The starting design is an 84-residue helical minibinder that lies against its target, a nucleotidyltransferase domain-containing protein from a Micrarchaeota archaeon. All structures and outcomes here come from computation, and none has been measured in an experiment.

Target sequence: MGEKQTKEAVKMLRTFYRKITKKFRITNIFLVGSCARGEALKSHSDIDAIVISDDFKDMKPIFRIRELVKFWDWSTGIDLIPLTKEEFERKKKGINILSAMMKEGYIKIV

Starting design: SEEKKRELLERYIKLLRKTMKEMEGESRRKKRNFARNAIKYLREEMEEQGFSEEEFREIKEELIKQYKELAEELKEKARRRRAQ

Backbone model:
């Protein structure tokens, strides 16, 4: 399961990246979670993605989500973690779910 | 506190209503993705404020209820506009 699901997630996220760069200057996108670790089960796994852009600076997280999900055209669910670069670096250094996911394994999409 | 819990719920309901109206023309799948992600951020905010898992579950259930009611309202409004 895992390798095929991971390859599909990477392909979806690369296409997603091309769509959202029309609106946002994207610094990075990281695939995290079970899909990044090759452990995804097709019927039970959503895609977890960190999306980094400084264009999010004055946007509350819920509005970041609203804008990004408009570009997600796949039936596969996506869990979006939209952060500025400063927010990402701060969370990466702390003790939290994001830092744990990064330590467990990620794939750099861009 | 119960007051802080209520204020949080009201803020998320307001944001959900505004956002769902702005997404009226979007697919059901995109609206569902928005709602699911919003619930995850609600959980994070409630954890930071010290709310219990049971308190989160209560707020989540009310928010889901409000989402379902709004979704039906928007479907009916869209149907009427097409019939005109």
């Amino acid at each position: 399961m895992g390798e095929k699901q991971t390859k599909e997630a990477v392909k979806m996220l690369r296409t997603f990246y091309r769509k959202i760069t029309k609106k946002f200057r994207i610094t990075n996108i990281f695939l995290v979670g079970s899909c990044a670790r090759g452990e995804a089960l097709k019927s039970h796994s959503d895609i977890d993605a960190i999306v980094i852009s400084d264009d999010f600076k004055d946007m509350k997280p819920i509005f970041r989500i609203r804008e990004l999900v408009k570009f997600w055209d796949w039936s596969t669910g996506i869990d979006l973690i939209p952060l500025t670069k400063e927010e990402f670096e701060r969370k990466k250094k702390g003790i939290n779910i994001l830092s744990a996911m990064m330590k467990e394994g990620y794939i750099k999409i861009v | 506190s119960e007051e802080k819990k209520r204020e949080l719920l009201e803020r998320y309901i307001k944001l959900l209503r505004k956002t769902m109206k702005e997404m009226e023309g979007e697919s059901r799948r995109k609206k569902r993705n928005f709602a699911r992600n919003a619930i995850k951020y609600l959980r994070e905010e409630m954890e930071e404020q010290g709310f219990s898992e049971e308190e989160f579950r209560e707020i989540k259930e009310e928010l889901i209820k409000q989402y379902k009611e709004l979704a039906e309202e928007l479907k009916e409004k869209a149907r009427r506009r097409r019939a005109q």

The binder's first helix rests L15 on target I62 and F63, and gathers T19, E22 and M23 around target R66. On its second helix, F34 sits against target I62, I65 and R66, while N37 hydrogen-bonds to the target backbone at I78 and L80. Binder K30, R36 and K40 form salt bridges with target aspartates. Each step makes replacements in the binder's parent sequence, the best design so far.

If N33L is made, binding to the target is likely to be far better. The asparagine, on the second helix, touches only target V69, whereas leucine also reaches W72 and I78. A nonpolar side chain probably suits this hydrophobic patch better than an amide. Nearby, binder R29 leaves target S75 to lie against D73 and bond to the backbone of W72 and W74. N33L enters the parent sequence.

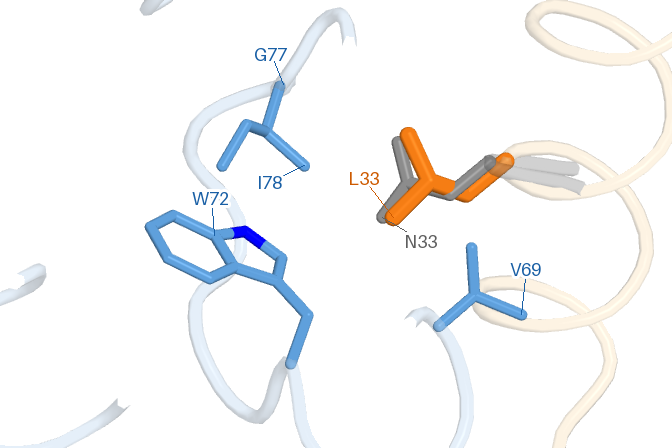
N33L beside target V69, W72, G77 and I78, with the old side chain gray, the new one orange and target residues blue. These views use one predicted model apiece and draw its polar contacts as dashes; the text counts only contacts that most of the models share.

Note that A38V/R79E improves predicted affinity. Position 38, on the second helix, touches target I62 as either alanine or valine, and the larger valine may fill that space more snugly. Position 79, on the third helix, has no lasting target contact in either form. The contacts do not settle which replacement helps, and both are carried forward.

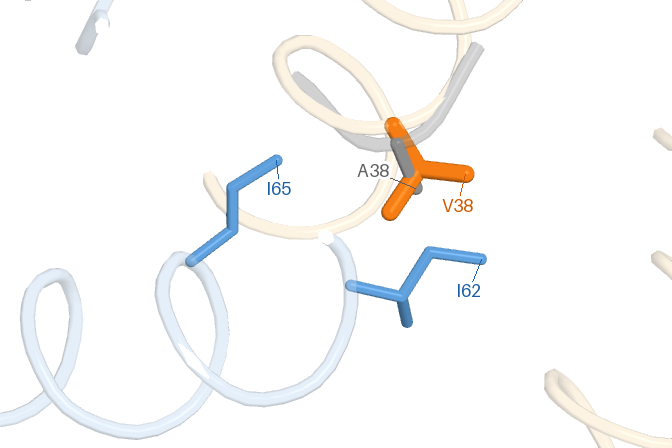
A38V with target I62 and I65.

Relative to the parent sequence, K30I/N37V greatly weakens the modelled association. The variant cannot be placed reliably, so its contacts are unknown. In the parent, binder K30 pairs with target D73 and bonds to the backbone of K70, while N37 bonds to that of I78 and L80. Hydrocarbon side chains can do neither job, a plausible reason for the loss.

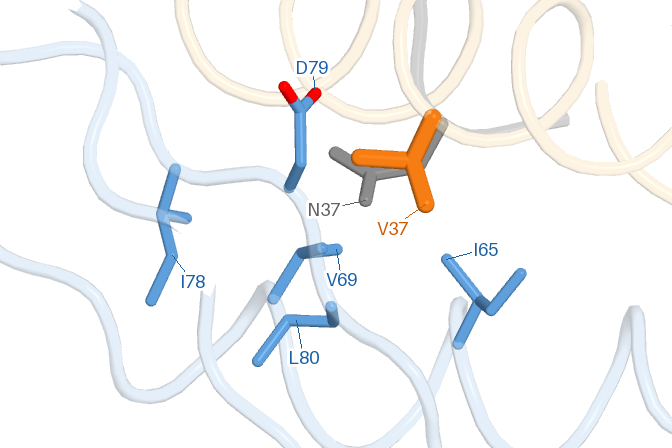
N37V among target I65, V69, I78, D79 and L80.

Predicted binding after M23Q/E26Q deteriorates. Binder M23, on the first helix, leans on target R66, and E26, in the following loop, leans on target K70. The glutamines only graze these partners, and binder E22 no longer packs against R66. Looser packing along these long basic side chains may be the cost.

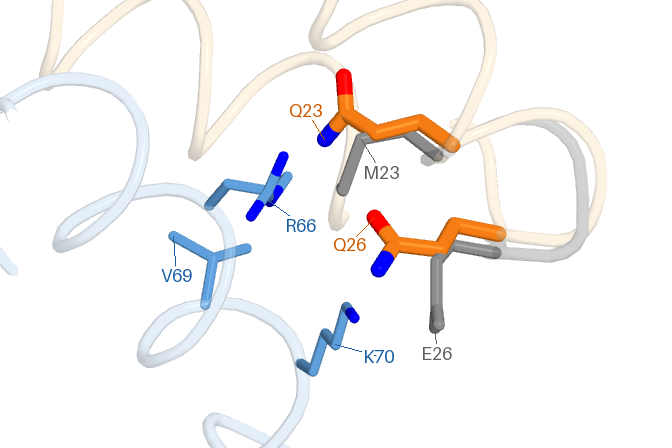
M23Q and E26Q with target R66, V69 and K70.

With K68R, binding is likely to be comparable. This third-helix position makes no persistent target contact as lysine or arginine, and the charge is unchanged. The parent sequence stays.

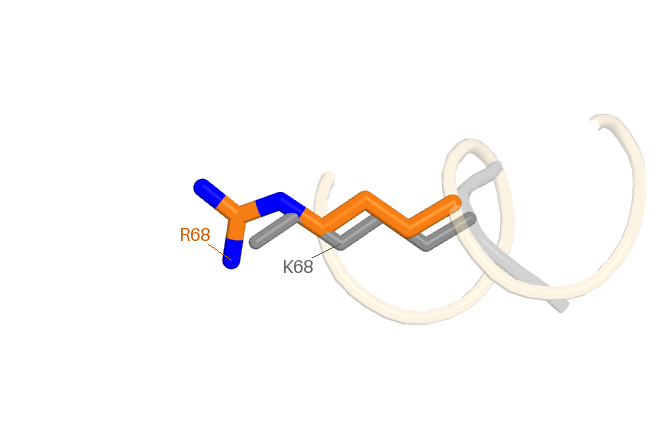
K68R, with no target residue near enough to draw.

K30R/K40Y sharply weakens predicted affinity. Arginine keeps the contacts of binder K30 with target K70 and D73. Tyrosine at 40 lies against target D79 and I81 but gives up the lysine's salt bridges to D48 and D79, and binder Y12 and E22 lose some packing. The missing charge beside an acidic patch is the likelier cause, though it is not tested alone.

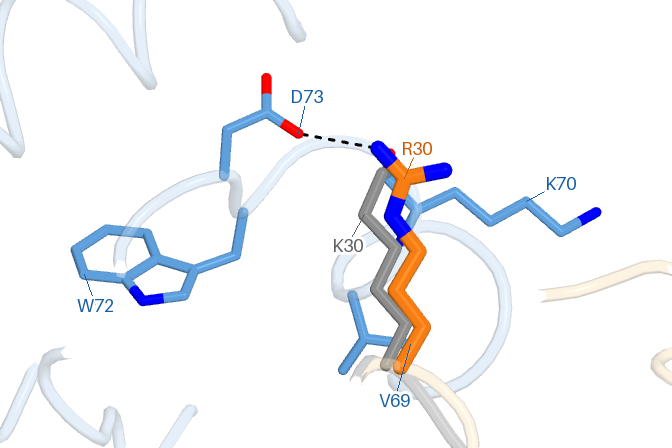
K30R with target V69, K70, W72 and D73.

Compared with the parent sequence, R29D/L33E makes the modelled association much weaker. Aspartate at 29 loses the arginine's hold on the target's W72–W74 loop. Glutamate at 33 bonds to the backbone of target I78 but abandons the leucine's hydrophobic contacts. Both bring negative charge toward a surface that already carries D73, which may add to the penalty.

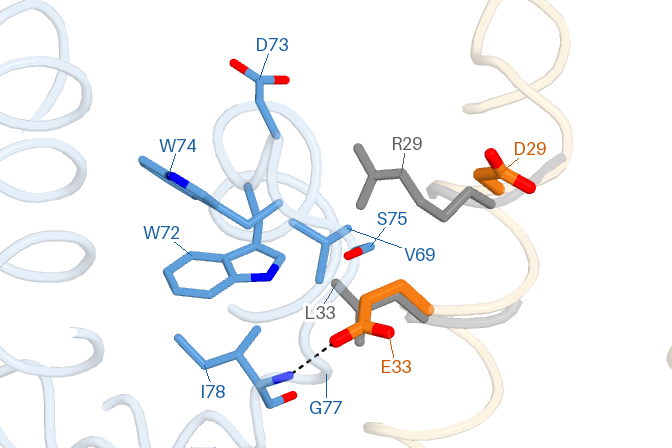
R29D and L33E along target V69, W72 to S75, G77 and I78.

Computed binding after L15M/F34R deteriorates severely, and no dependable pose emerges. In the parent, binder L15 covers target I62 and F63, and F34 covers I62, I65, R66 and V69. Arginine at 34 would put a positive charge on a largely nonpolar surface beside target R66. That seems more disruptive than methionine for leucine, but the two are not separated.

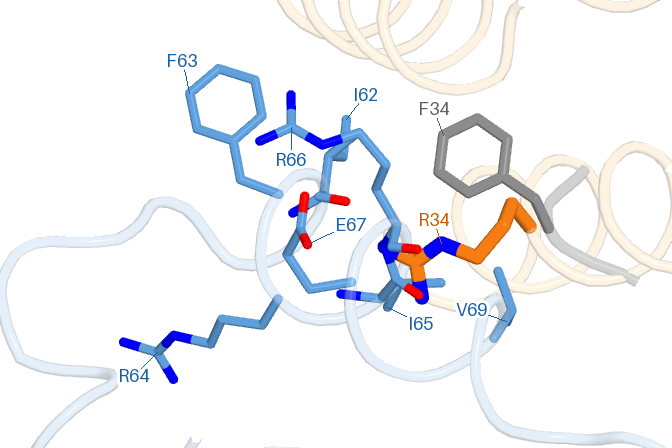
F34R, laid onto the earlier design's pose, with target I62, I65, R66 and V69.

If E22D/L33R is made, binding is likely to be poorer. Aspartate at 22 keeps the salt bridge to target R66 and adds one to K70. Arginine at 33 retains target W72 and I78 and bonds to the backbone from W74 to T76, but it leaves V69, and binder R29 loses its grip on the loop. The new polar contacts apparently do not repay those losses.

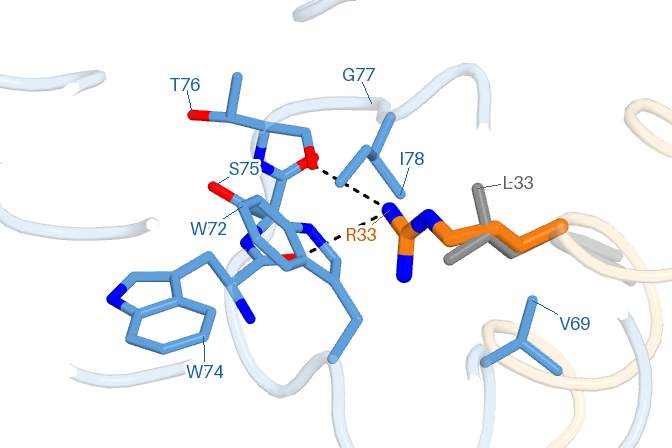
L33R with target V69, W72 and W74 to I78.

Note that M23Q/L33R greatly weakens predicted affinity. The complex is too uncertain to read contacts from. Each replacement has appeared in a poorer variant already, and together they remove nonpolar side chains that rest on target R66 and on the V69 patch, so their costs may add up.

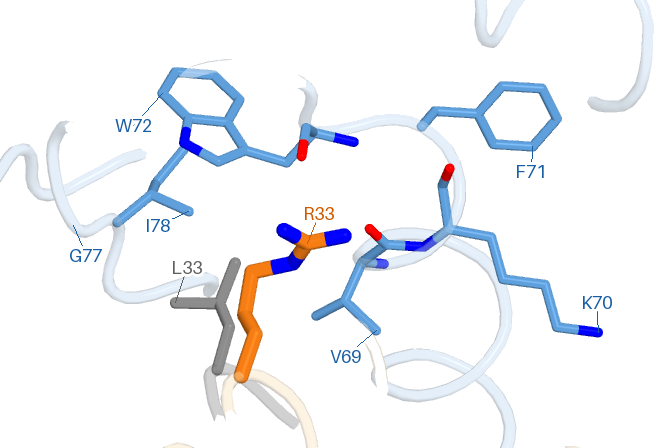
L33R, laid onto the earlier design's pose, with target V69, K70, W72 and I78.

Relative to the parent sequence, F34D/E48F weakens the modelled association drastically, again without a trustworthy pose. Aspartate is small and charged where the phenylalanine covers target I62, I65 and V69. Farther along the second helix, phenylalanine cannot form the salt bridge that binder E48 makes with target K91. Either change could contribute.

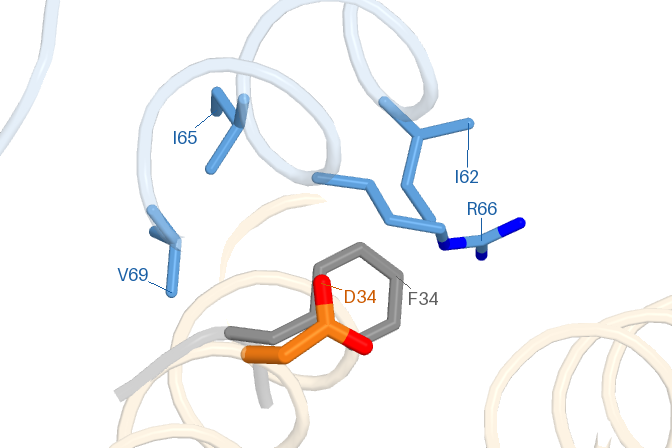
F34D with target I62, I65, R66 and V69.

Predicted binding after L33F/N37V falls steeply. Phenylalanine at 33 keeps target V69 and I78 but misses W72. Valine at 37 still touches target I65 but has no amide for the backbone of I78 and L80, and binder F34 slips off I65. Both variants containing N37V fare badly, which suggests that those hydrogen bonds matter.

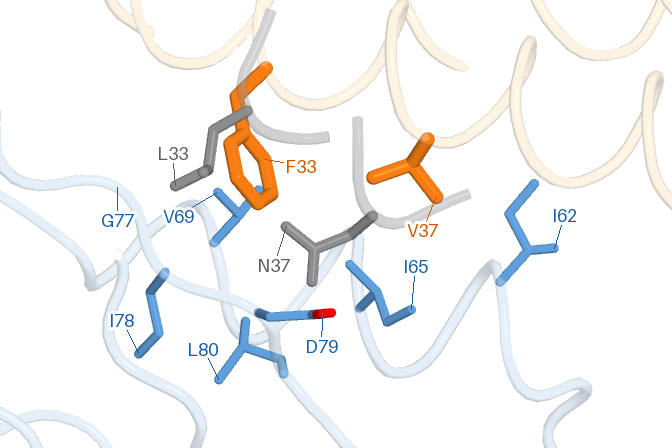
L33F and N37V with target I65, V69, I78, D79 and L80.

If E26L/E47R is made, binding is likely to be better. Leucine in the binder's loop lies against target K70, as the glutamate does, and may suit the lysine's hydrocarbon stem better. On the second helix, E47 only brushes target I97, and arginine makes no lasting contact. Binder L15 now reaches target K60, and T19 trades packing on R66 for a hydrogen bond. Neither replacement can be credited alone, and both join the parent sequence.

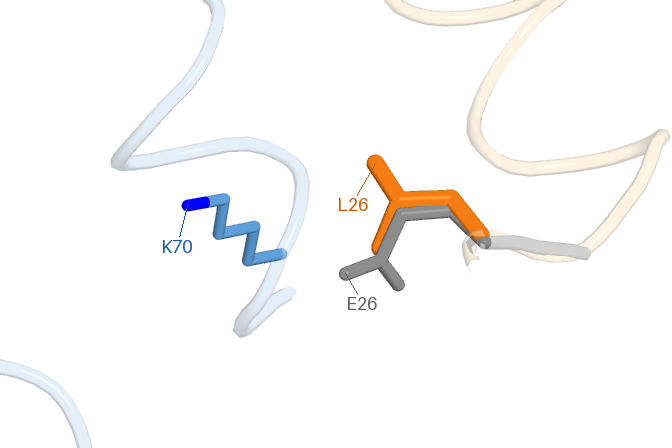
E26L beside target K70.

L33M/F34V strongly weakens predicted affinity. Methionine at 33 keeps target V69 and W72 but loses I78. Valine at 34 touches only V69, giving up the ring's contacts with target I62, I65 and R66, and binder T19 loses its hydrogen bond. Although both new residues are hydrophobic, they appear to fit less well.

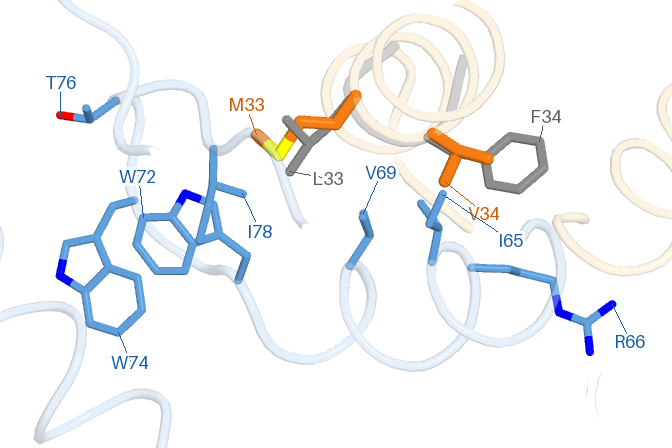
L33M and F34V with target I65, R66, V69, W72 and I78.

Relative to the parent sequence, Q49R leaves the modelled association about the same. This second-helix position has no sustained target contact before or after, so the added charge has no evident partner. It is not adopted.

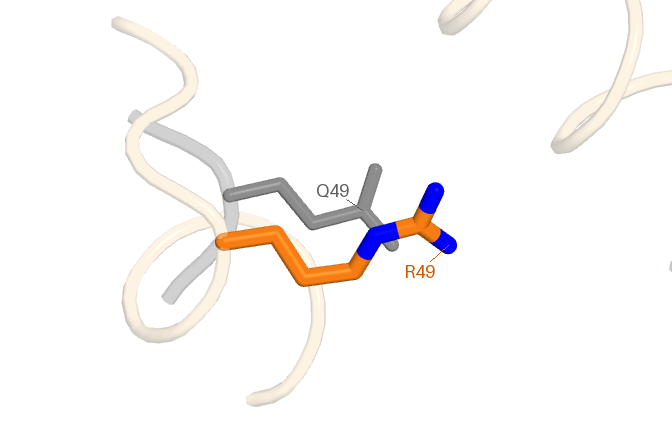
Q49R, with no target residue within drawing range.

Predicted binding after S1M/K60R remains comparable. Binder positions 1 and 60, at the chain's start and on the third helix, stay out of steady contact with the target. The parent sequence is retained.

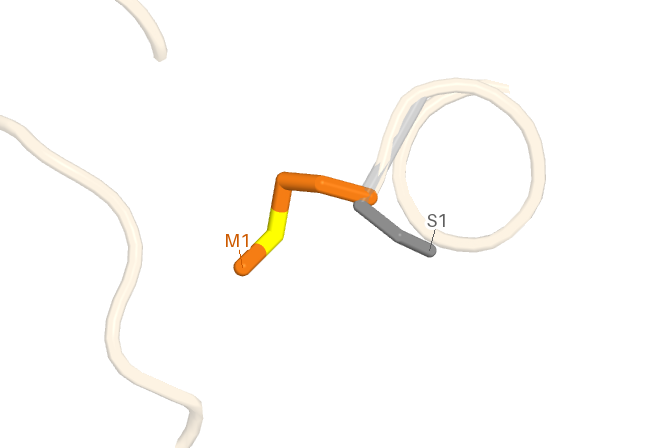
S1M, with no target residue close enough to show.

If L33E/F34L is made, binding is likely to be far poorer. Glutamate at 33 touches target V69 and G77 and bonds to the backbone of I78, but loses W72. Leucine at 34 keeps target I65 and R66 but not I62, which binder Y12 also leaves. Thinner hydrophobic cover at the center of the interface probably explains the result.

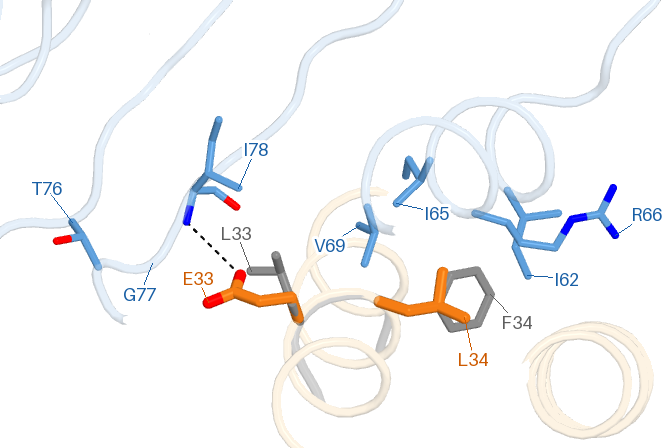
L33E and F34L with target I62, I65, R66, V69, G77 and I78.

The best design overall carries E26L/N33L/A38V/E47R/R79E. It has a confidently modelled interface and is predicted to bind far better than the starting design.

Final design: SEEKKRELLERYIKLLRKTMKEMEGLSRRKKRLFARNVIKYLREEMREQGFSEEEFREIKEELIKQYKELAEELKEKAERRRAQ

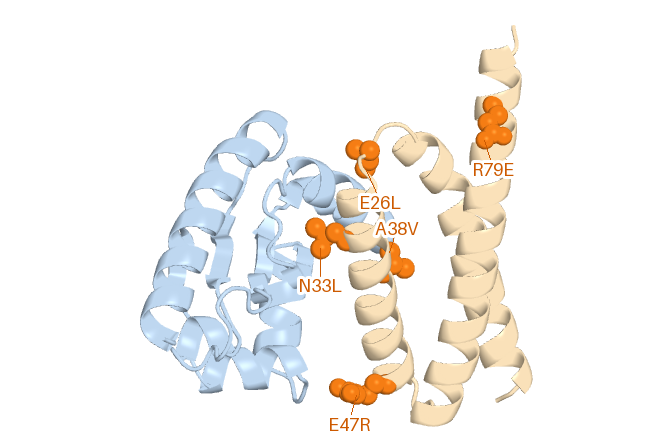
The final complex, with the target pale blue, the binder pale orange and the side chains that differ from the start as orange spheres.

Against this target, the predictions favor a close-fitting hydrophobic center: binder L33 on target V69, W72 and I78, and the aromatic F34 on I62, I65 and R66. Leucine at 33 is the only gain traced to a single replacement. Nonpolar binder residues flank this center, with L15 and V38 on target I62, M23 on R66 and L26 on K70.

Around them, the predictions favor an amide at binder position 37 for the target backbone at I78 and L80. They also favor basic side chains facing the acidic surface, with binder R29 and K30 by target D73, and R36 and K40 by D46, D48 and D79. Acidic binder E22 and E48 answer target R66 and K91.

The changes to avoid appear to be charge at binder positions 33 and 34, a smaller side chain at 34, glutamine at 23, valine at 37, and loss of positive charge at 29, 30 or 40, although each was tried only alongside another replacement. Changes made solely at positions out of contact with the target leave predicted binding about where it was.